Mutating a nanobody against a zinc ribbon domain-containing protein

The starting design is a 126-residue nanobody (VHH) that has no confidently predicted position on its target, so there are no initial contacts to build on. The target is a zinc ribbon domain-containing protein from Actinomycetes, and the sequence may cover just one domain. All structures and outcomes here are computed rather than measured, and real binding may differ.

Target sequence: MTHRVYCSICGRRFHRRTKTRRHVSYKFWWCETATRGKGNPCHAPQVRETELRRAITCVLDLGEWENDAVLEQVRTITISPNRQAVVTLEDGRVHTITLGEEN

Starting nanobody: QVQLVESGGGLVQAGDSLRLSCAASGRSSSPYFDGWFRQALGKEREFVAVILDFNGHTYYTDSVKGRFTISRDNAKNTVYLQMNSLKPEDTAVYYCARLDVTGVHNYRYASDYSYWGQGTQVTVSS

Numbering runs sequentially along each chain, without an antibody numbering scheme. Mutations are always in the nanobody, and each candidate is made from and compared with the current lead, meaning the best design so far.

1. For the Pro31Phe variant, we'd expect binding on par with the starting design's. This CDR1 mutation trades a rigid ring that restricts the backbone for a large aromatic side chain. Neither version has a reliable pose, so we can't say whether the new ring finds a partner. The start remains the lead.

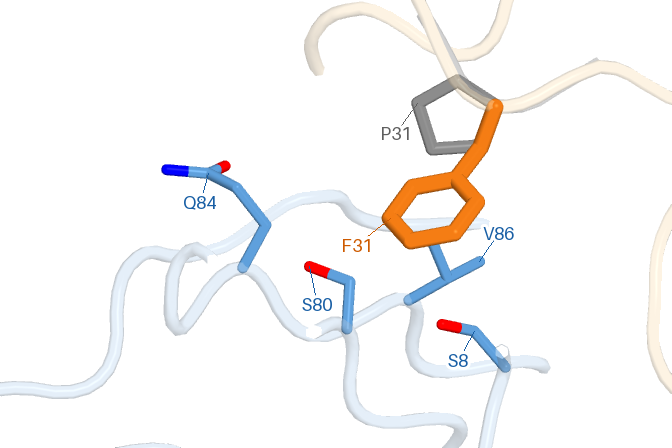
Pro31Phe with target Ser8, Ser80, Gln84 and Val86, showing the old side chain in gray, the new one in orange and target residues in blue. Only one of the repeated predictions is pictured each time, with dashes for its possible hydrogen bonds; a bond that most other predictions lack is treated as absent in the text.

2. Pro31Arg/Tyr59Phe/Gly103Arg, set against the current lead, is predicted to be worse. It adds positive charges to CDR1 and CDR3 and removes a hydroxyl from CDR2. The target is already rich in arginine, so more positive charge could be unhelpful, but without a dependable pose that is only a guess.

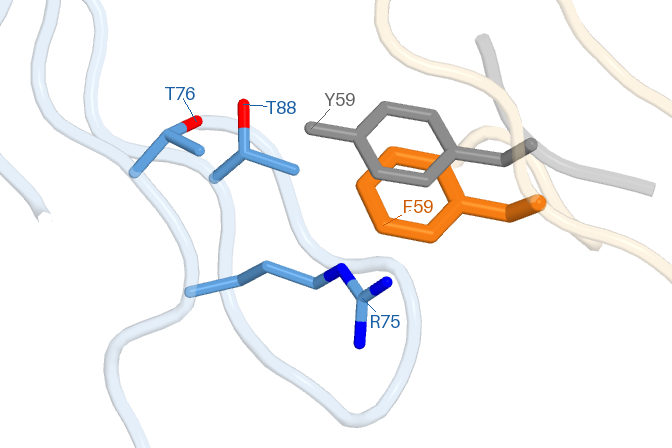
Tyr59Phe with target Arg75, Thr76 and Thr88.

3. Tyr107His is modelled as detrimental to binding. CDR3 keeps an aromatic ring here, but a smaller, more polar one without the hydroxyl. No contacts can be trusted to explain the loss, though as a single mutation it does show a preference for tyrosine over histidine in this background.

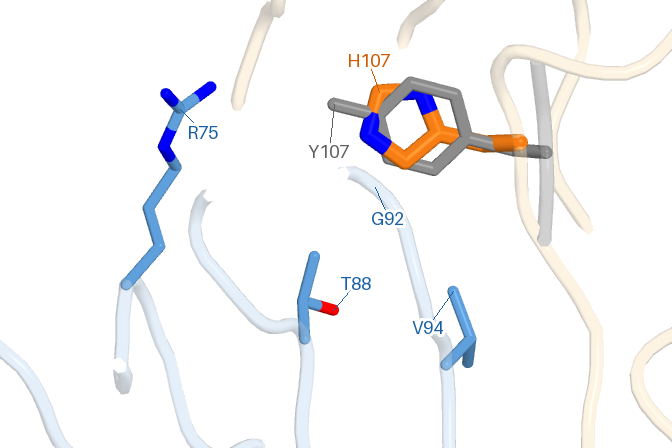
Tyr107His with target Arg75, Thr88, Gly92 and Val94.

4. The expected consequence of Asn106Glu is weakened binding. A neutral amide in CDR3 becomes a longer, negatively charged side chain that can no longer donate hydrogen bonds. The placement stays uncertain, so either the charge or the shape could be responsible.

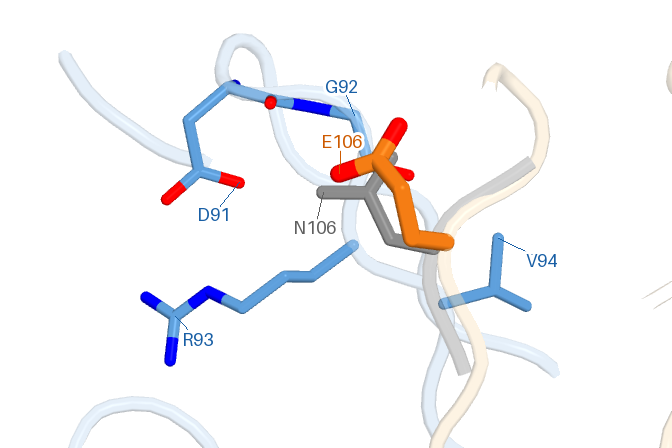
Asn106Glu with target Asp91, Gly92, Arg93 and Val94.

5. After Phe54Leu/Gly103Ser/Tyr107Trp, predicted affinity is reduced. CDR2 loses an aromatic ring, while CDR3 gives up a flexible glycine and takes a bulkier ring at 107. The nanobody still doesn't settle on the target, and the three effects can't be separated.

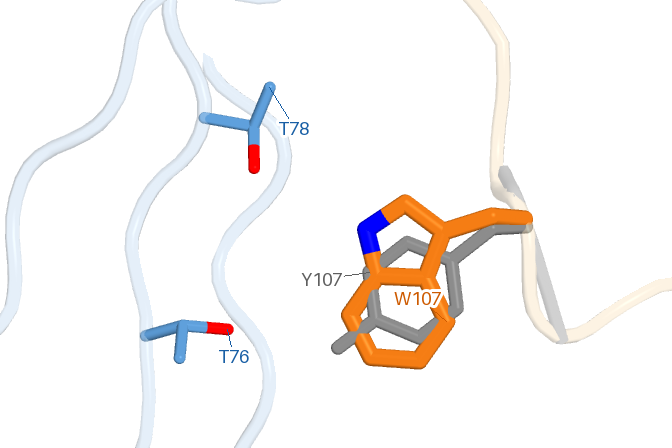
Tyr107Trp with target Thr76 and Thr78, the old binder laid onto the new pose.

6. With Phe33Trp/Tyr59Asn/Tyr107Arg, the computed strength of binding shrinks. One CDR1 ring gets larger, and tyrosines in CDR2 and CDR3 give way to an amide and a positive charge. Losing two flat packing surfaces may hurt, but there is no reliable interface to check that against.

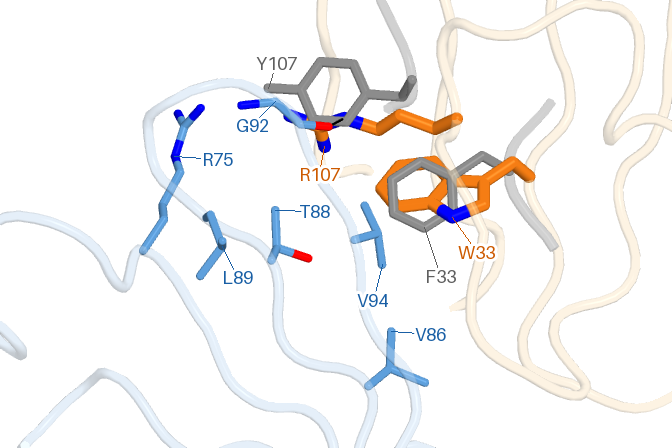
Tyr107Arg and Phe33Trp with target Arg75, Val86, Thr88 and Val94.

7. For Arg108Lys, we'd expect binding to match the current lead's. The swap keeps a long, positively charged side chain in CDR3, so little change is chemically reasonable. The pose remains unresolved, and the mutation isn't kept.

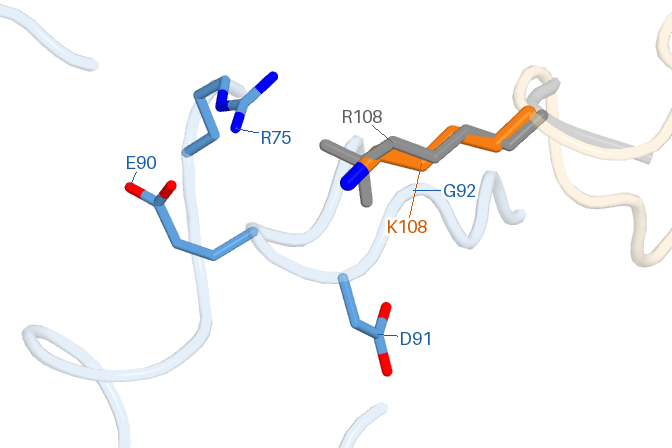
Arg108Lys with target Arg75, Glu90, Asp91 and Gly92.

8. Tyr59Lys/Val101Met/His105Tyr compares unfavorably with the current lead in the prediction. A CDR2 ring becomes a flexible positive side chain, and CDR3 positions 101 and 105 both grow. The extra reach produces no convincing pose, and contacts can't tell us which mutation costs the most.

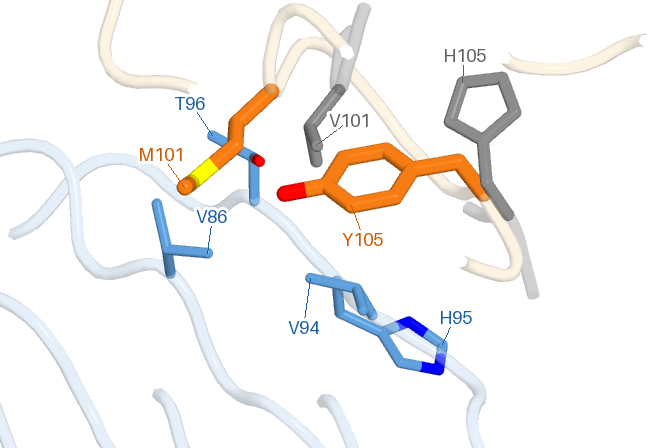
His105Tyr and Val101Met with target Val86, Val94, His95 and Thr96.

9. Ser28Thr/Ser30Asp/Leu52Phe is predicted to be detrimental. CDR1 gains a methyl group and a negative charge, and CDR2 exchanges a branched side chain for an aromatic one. With no trustworthy placement, the result speaks only for the combination. The starting design is still the lead.

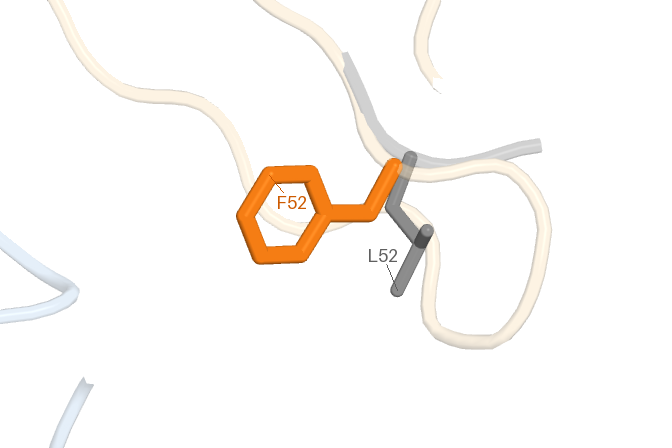
Leu52Phe, the old binder laid onto the new pose, with no target residue close enough to be drawn.

10. Phe54Asn is expected to weaken binding. A large hydrophobic ring in CDR2 becomes a small polar amide. Both replacements tried here, leucine in company and asparagine alone, appear in poorer candidates. That suggests the ring is useful, although there is still no pose to show how.

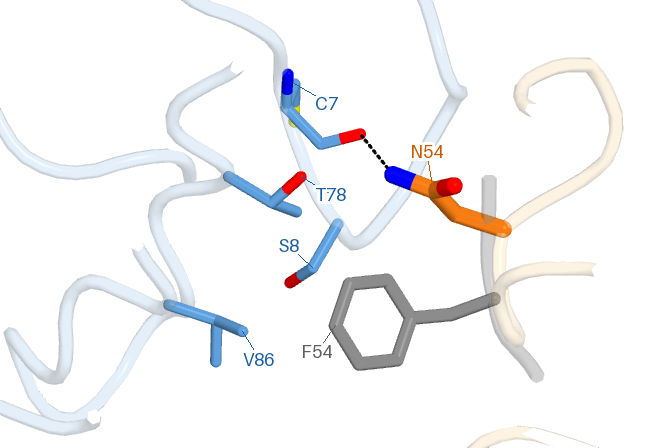
Phe54Asn with target Cys7, Ser8, Thr78 and Val86.

11. With Leu52Phe on its own, predicted affinity is greatly improved. Where the leucine version had no clear position, the nanobody now settles with this CDR2 phenylalanine against target Thr88 and Val94. Both are short, branched strand residues, and a broad ring can plausibly cover their methyl groups better than leucine can. The same mutation was in candidate 9, so Ser28Thr, Ser30Asp or the pair apparently masked its benefit there. This candidate becomes the current lead.

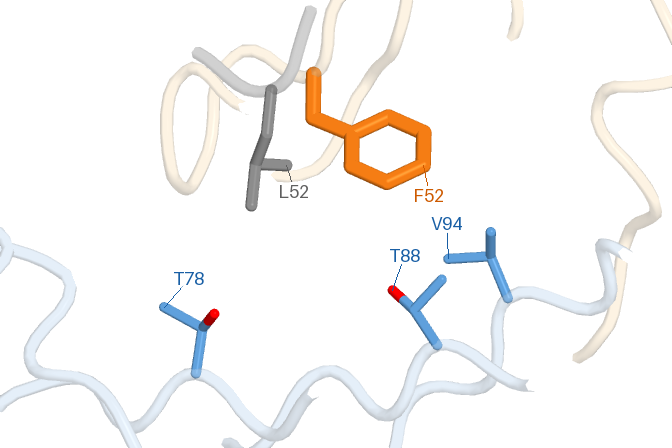
Leu52Phe with target Thr78, Thr88 and Val94.

12. When Pro31Phe is made in the new lead, computed binding gets weaker. Proline rests against target Val86, and phenylalanine keeps that contact while also reaching target Ser80. Meanwhile the nanobody's Phe54 leaves target Val94 and picks up Thr78. The bigger CDR1 side chain may be nudging Phe54 off a useful hydrophobic contact. The mutation was neutral in candidate 1, perhaps because there was no settled interface to disturb. Pro31 stays.

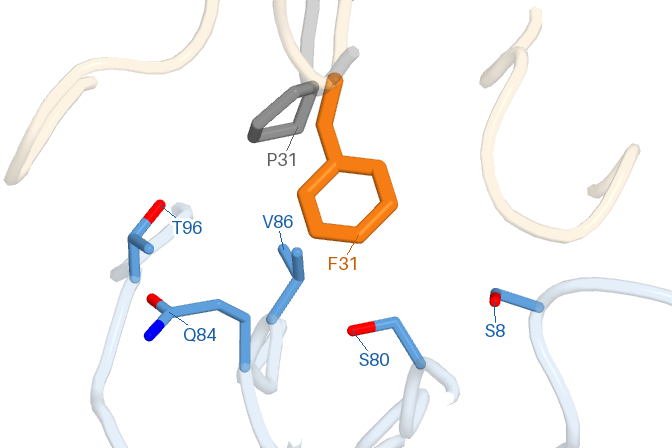
Pro31Phe with target Ser8, Ser80, Gln84, Val86 and Thr96.

13. For Leu99Glu/His105Ser/Tyr109Ala, we'd expect stronger binding than the current lead's. All three are in CDR3, and neither 99 nor 109 holds a steady target contact before or after. Position 105 makes a backbone-to-backbone hydrogen bond with target Val94 as either histidine or serine. The new contacts appear elsewhere: the nanobody's Pro31 meets target Thr96, its Phe54 meets target Thr78, and its Thr102 backbone hydrogen bonds to target Thr96. Shedding bulk may let the loops seat better, but no single mutation can take the credit. All three go into the current lead.

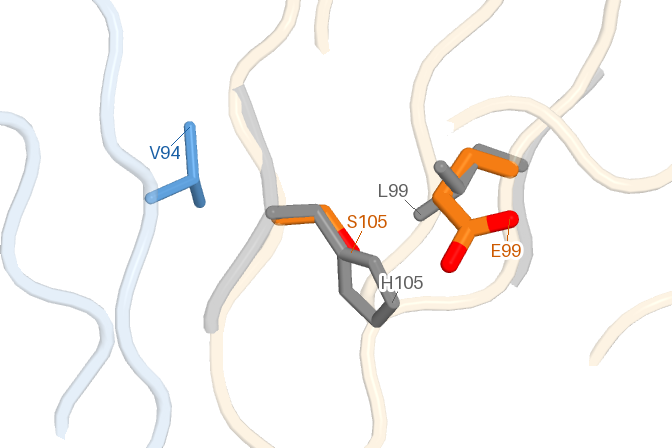
His105Ser and Leu99Glu with target Val94.

14. Phe33Gly/Thr102Ile/Tyr107Met comes out far worse than the current lead in the model, and the defined pose is lost. In the lead, CDR1's Phe33 covers target Val94, which glycine has no side chain to do. Tyr107 in CDR3 hydrogen bonds to target Arg75, lies against target Gly92 and pairs with that glycine's backbone. Methionine has neither the ring nor the hydroxyl, and the likely cost fits the poorer results with histidine, tryptophan and arginine here. Thr102 bonds through its backbone, so isoleucine's share of the damage is harder to judge.

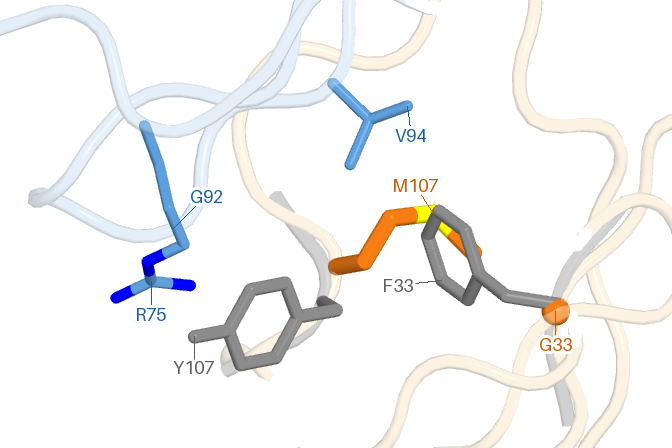
Tyr107Met and Phe33Gly with target Arg75, Gly92 and Val94, the variant laid onto the earlier design's pose.

15. Ser30Met is predicted to be neutral for binding. The CDR1 serine only grazes target Gln84, and the longer methionine brushes both Gln84 and target Ser8. This looks like the polar rim of the interface, where a hydrophobic side chain finds little to bury itself against. The lead keeps serine.

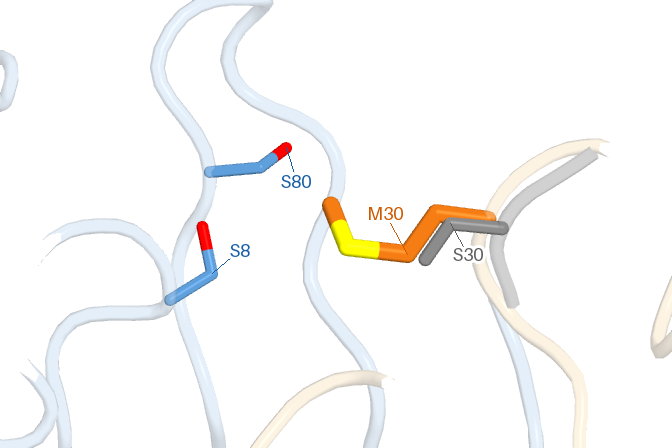
Ser30Met with target Ser8 and Ser80.

16. The expected consequence of Phe52His/Val101Ala/Ser105Asn is sharply weakened binding, with no reliable pose left. Histidine puts a smaller, polar ring where Phe52 covered target Thr88 and Val94. Alanine trims the CDR3 valine that sat against target Val94 and Thr96. Thinning the hydrophobic cover on Val94 from two sides is a plausible cause. Asparagine could in principle keep the backbone bond from 105 to target Val94, but its effect isn't isolated.

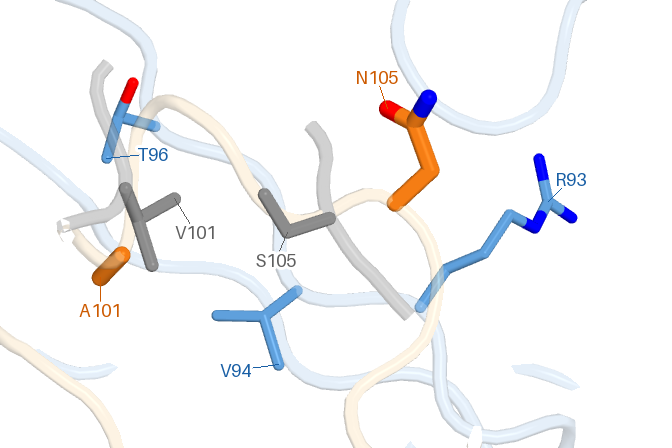
Val101Ala and Ser105Asn with target Arg93, Val94 and Thr96, the variant laid onto the earlier design's pose.

17. After Phe33Tyr, predicted affinity is essentially unchanged. The CDR1 ring sits on target Val94 with or without the hydroxyl. The nanobody's Phe54 gains a contact with target Thr88, while its Pro31 contact and Thr102 backbone bond to target Thr96 both drop out. These shifts may offset each other, and they caution against crediting the Thr96 contacts alone for the gain in candidate 13. The lead keeps Phe33.

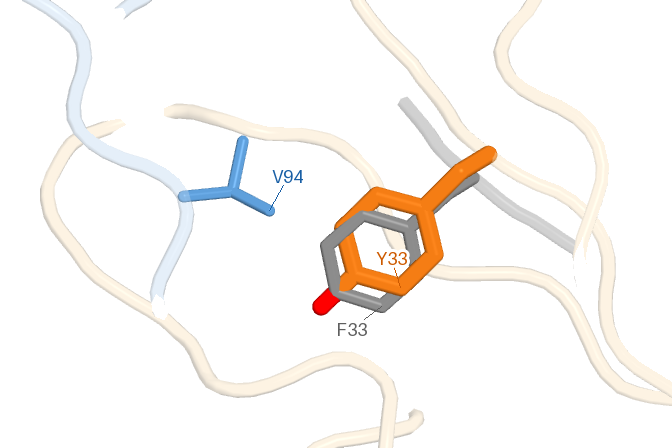
Phe33Tyr with target Val94.

18. With Pro31Gln/Thr102Phe/Ser105Tyr, the computed strength of binding falls steeply, and the nanobody no longer has a clear position. Flexible, polar glutamine replaces the proline that sat against target Val86 and Thr96. Large rings arrive at 102 and 105, whose backbones bonded to target Thr96 and Val94. They may crowd or reshape that stretch of CDR3, although histidine at 105 did allow the bond, and the three mutations can't be judged separately. None is kept.

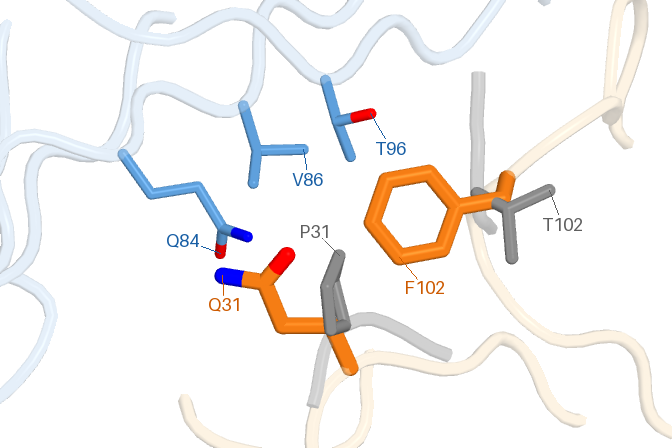
Pro31Gln and Thr102Phe with target Gln84, Val86 and Thr96, the variant laid onto the earlier design's pose.

The best design overall is candidate 13, which carries Leu52Phe/Leu99Glu/His105Ser/Tyr109Ala. It is predicted to bind far better than the start, with moderate confidence in the modelled interface.

Final nanobody: QVQLVESGGGLVQAGDSLRLSCAASGRSSSPYFDGWFRQALGKEREFVAVIFDFNGHTYYTDSVKGRFTISRDNAKNTVYLQMNSLKPEDTAVYYCAREDVTGVSNYRAASDYSYWGQGTQVTVSS

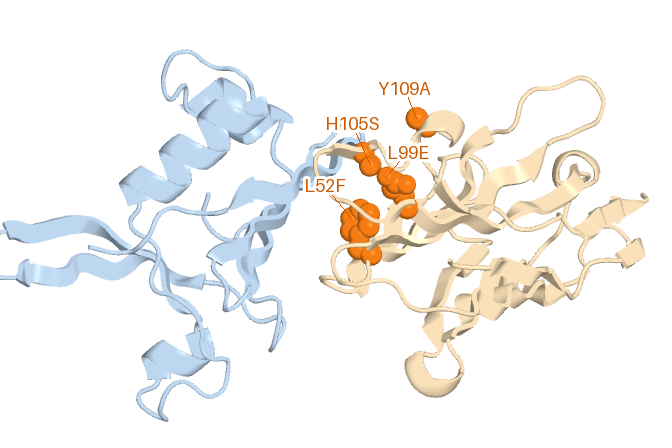
The final complex, with the target in pale blue, the nanobody in pale orange and side chains that differ from the start as orange spheres.

So what does this target want? The predictions favor hydrophobic cover over its strands, centered on target Val94 and extending to Thr78, Val86, Thr88 and Thr96. The nanobody supplies this with Pro31, Phe33, Phe52, Phe54 and Val101. Phenylalanine at 52 has the clearest support, with phenylalanine also favored at 54, phenylalanine or tyrosine at 33, and compact proline at 31. Beside this patch, the nanobody's Asn55 hydrogen bonds to target Thr78, and its His57 and Tyr59 lie against target Tyr6 and Arg75, respectively.

The predictions also favor a CDR3 that runs along the target's Gly92 to Thr96 strand, with Gly103, Ser105 and Tyr107 pairing backbone to backbone with target Thr96, Val94 and Gly92. The nanobody's Val104 rests on target Arg93 and His95. Asparagine at 106, which hydrogen bonds to the backbone of target Asp91, is preferred to glutamate, and tyrosine at 107 supplies a bond to target Arg75. The nanobody's Arg108 bonds to the backbone of target Glu90 but sits near the like-charged Arg75, so its net value is unclear.

What the predictions suggest avoiding is smaller or polar replacements in the hydrophobic patch, extra bulk at 31, and the loss of Tyr107. Large rings at 102 and 105 are also suspect, though that evidence comes only from combined mutations.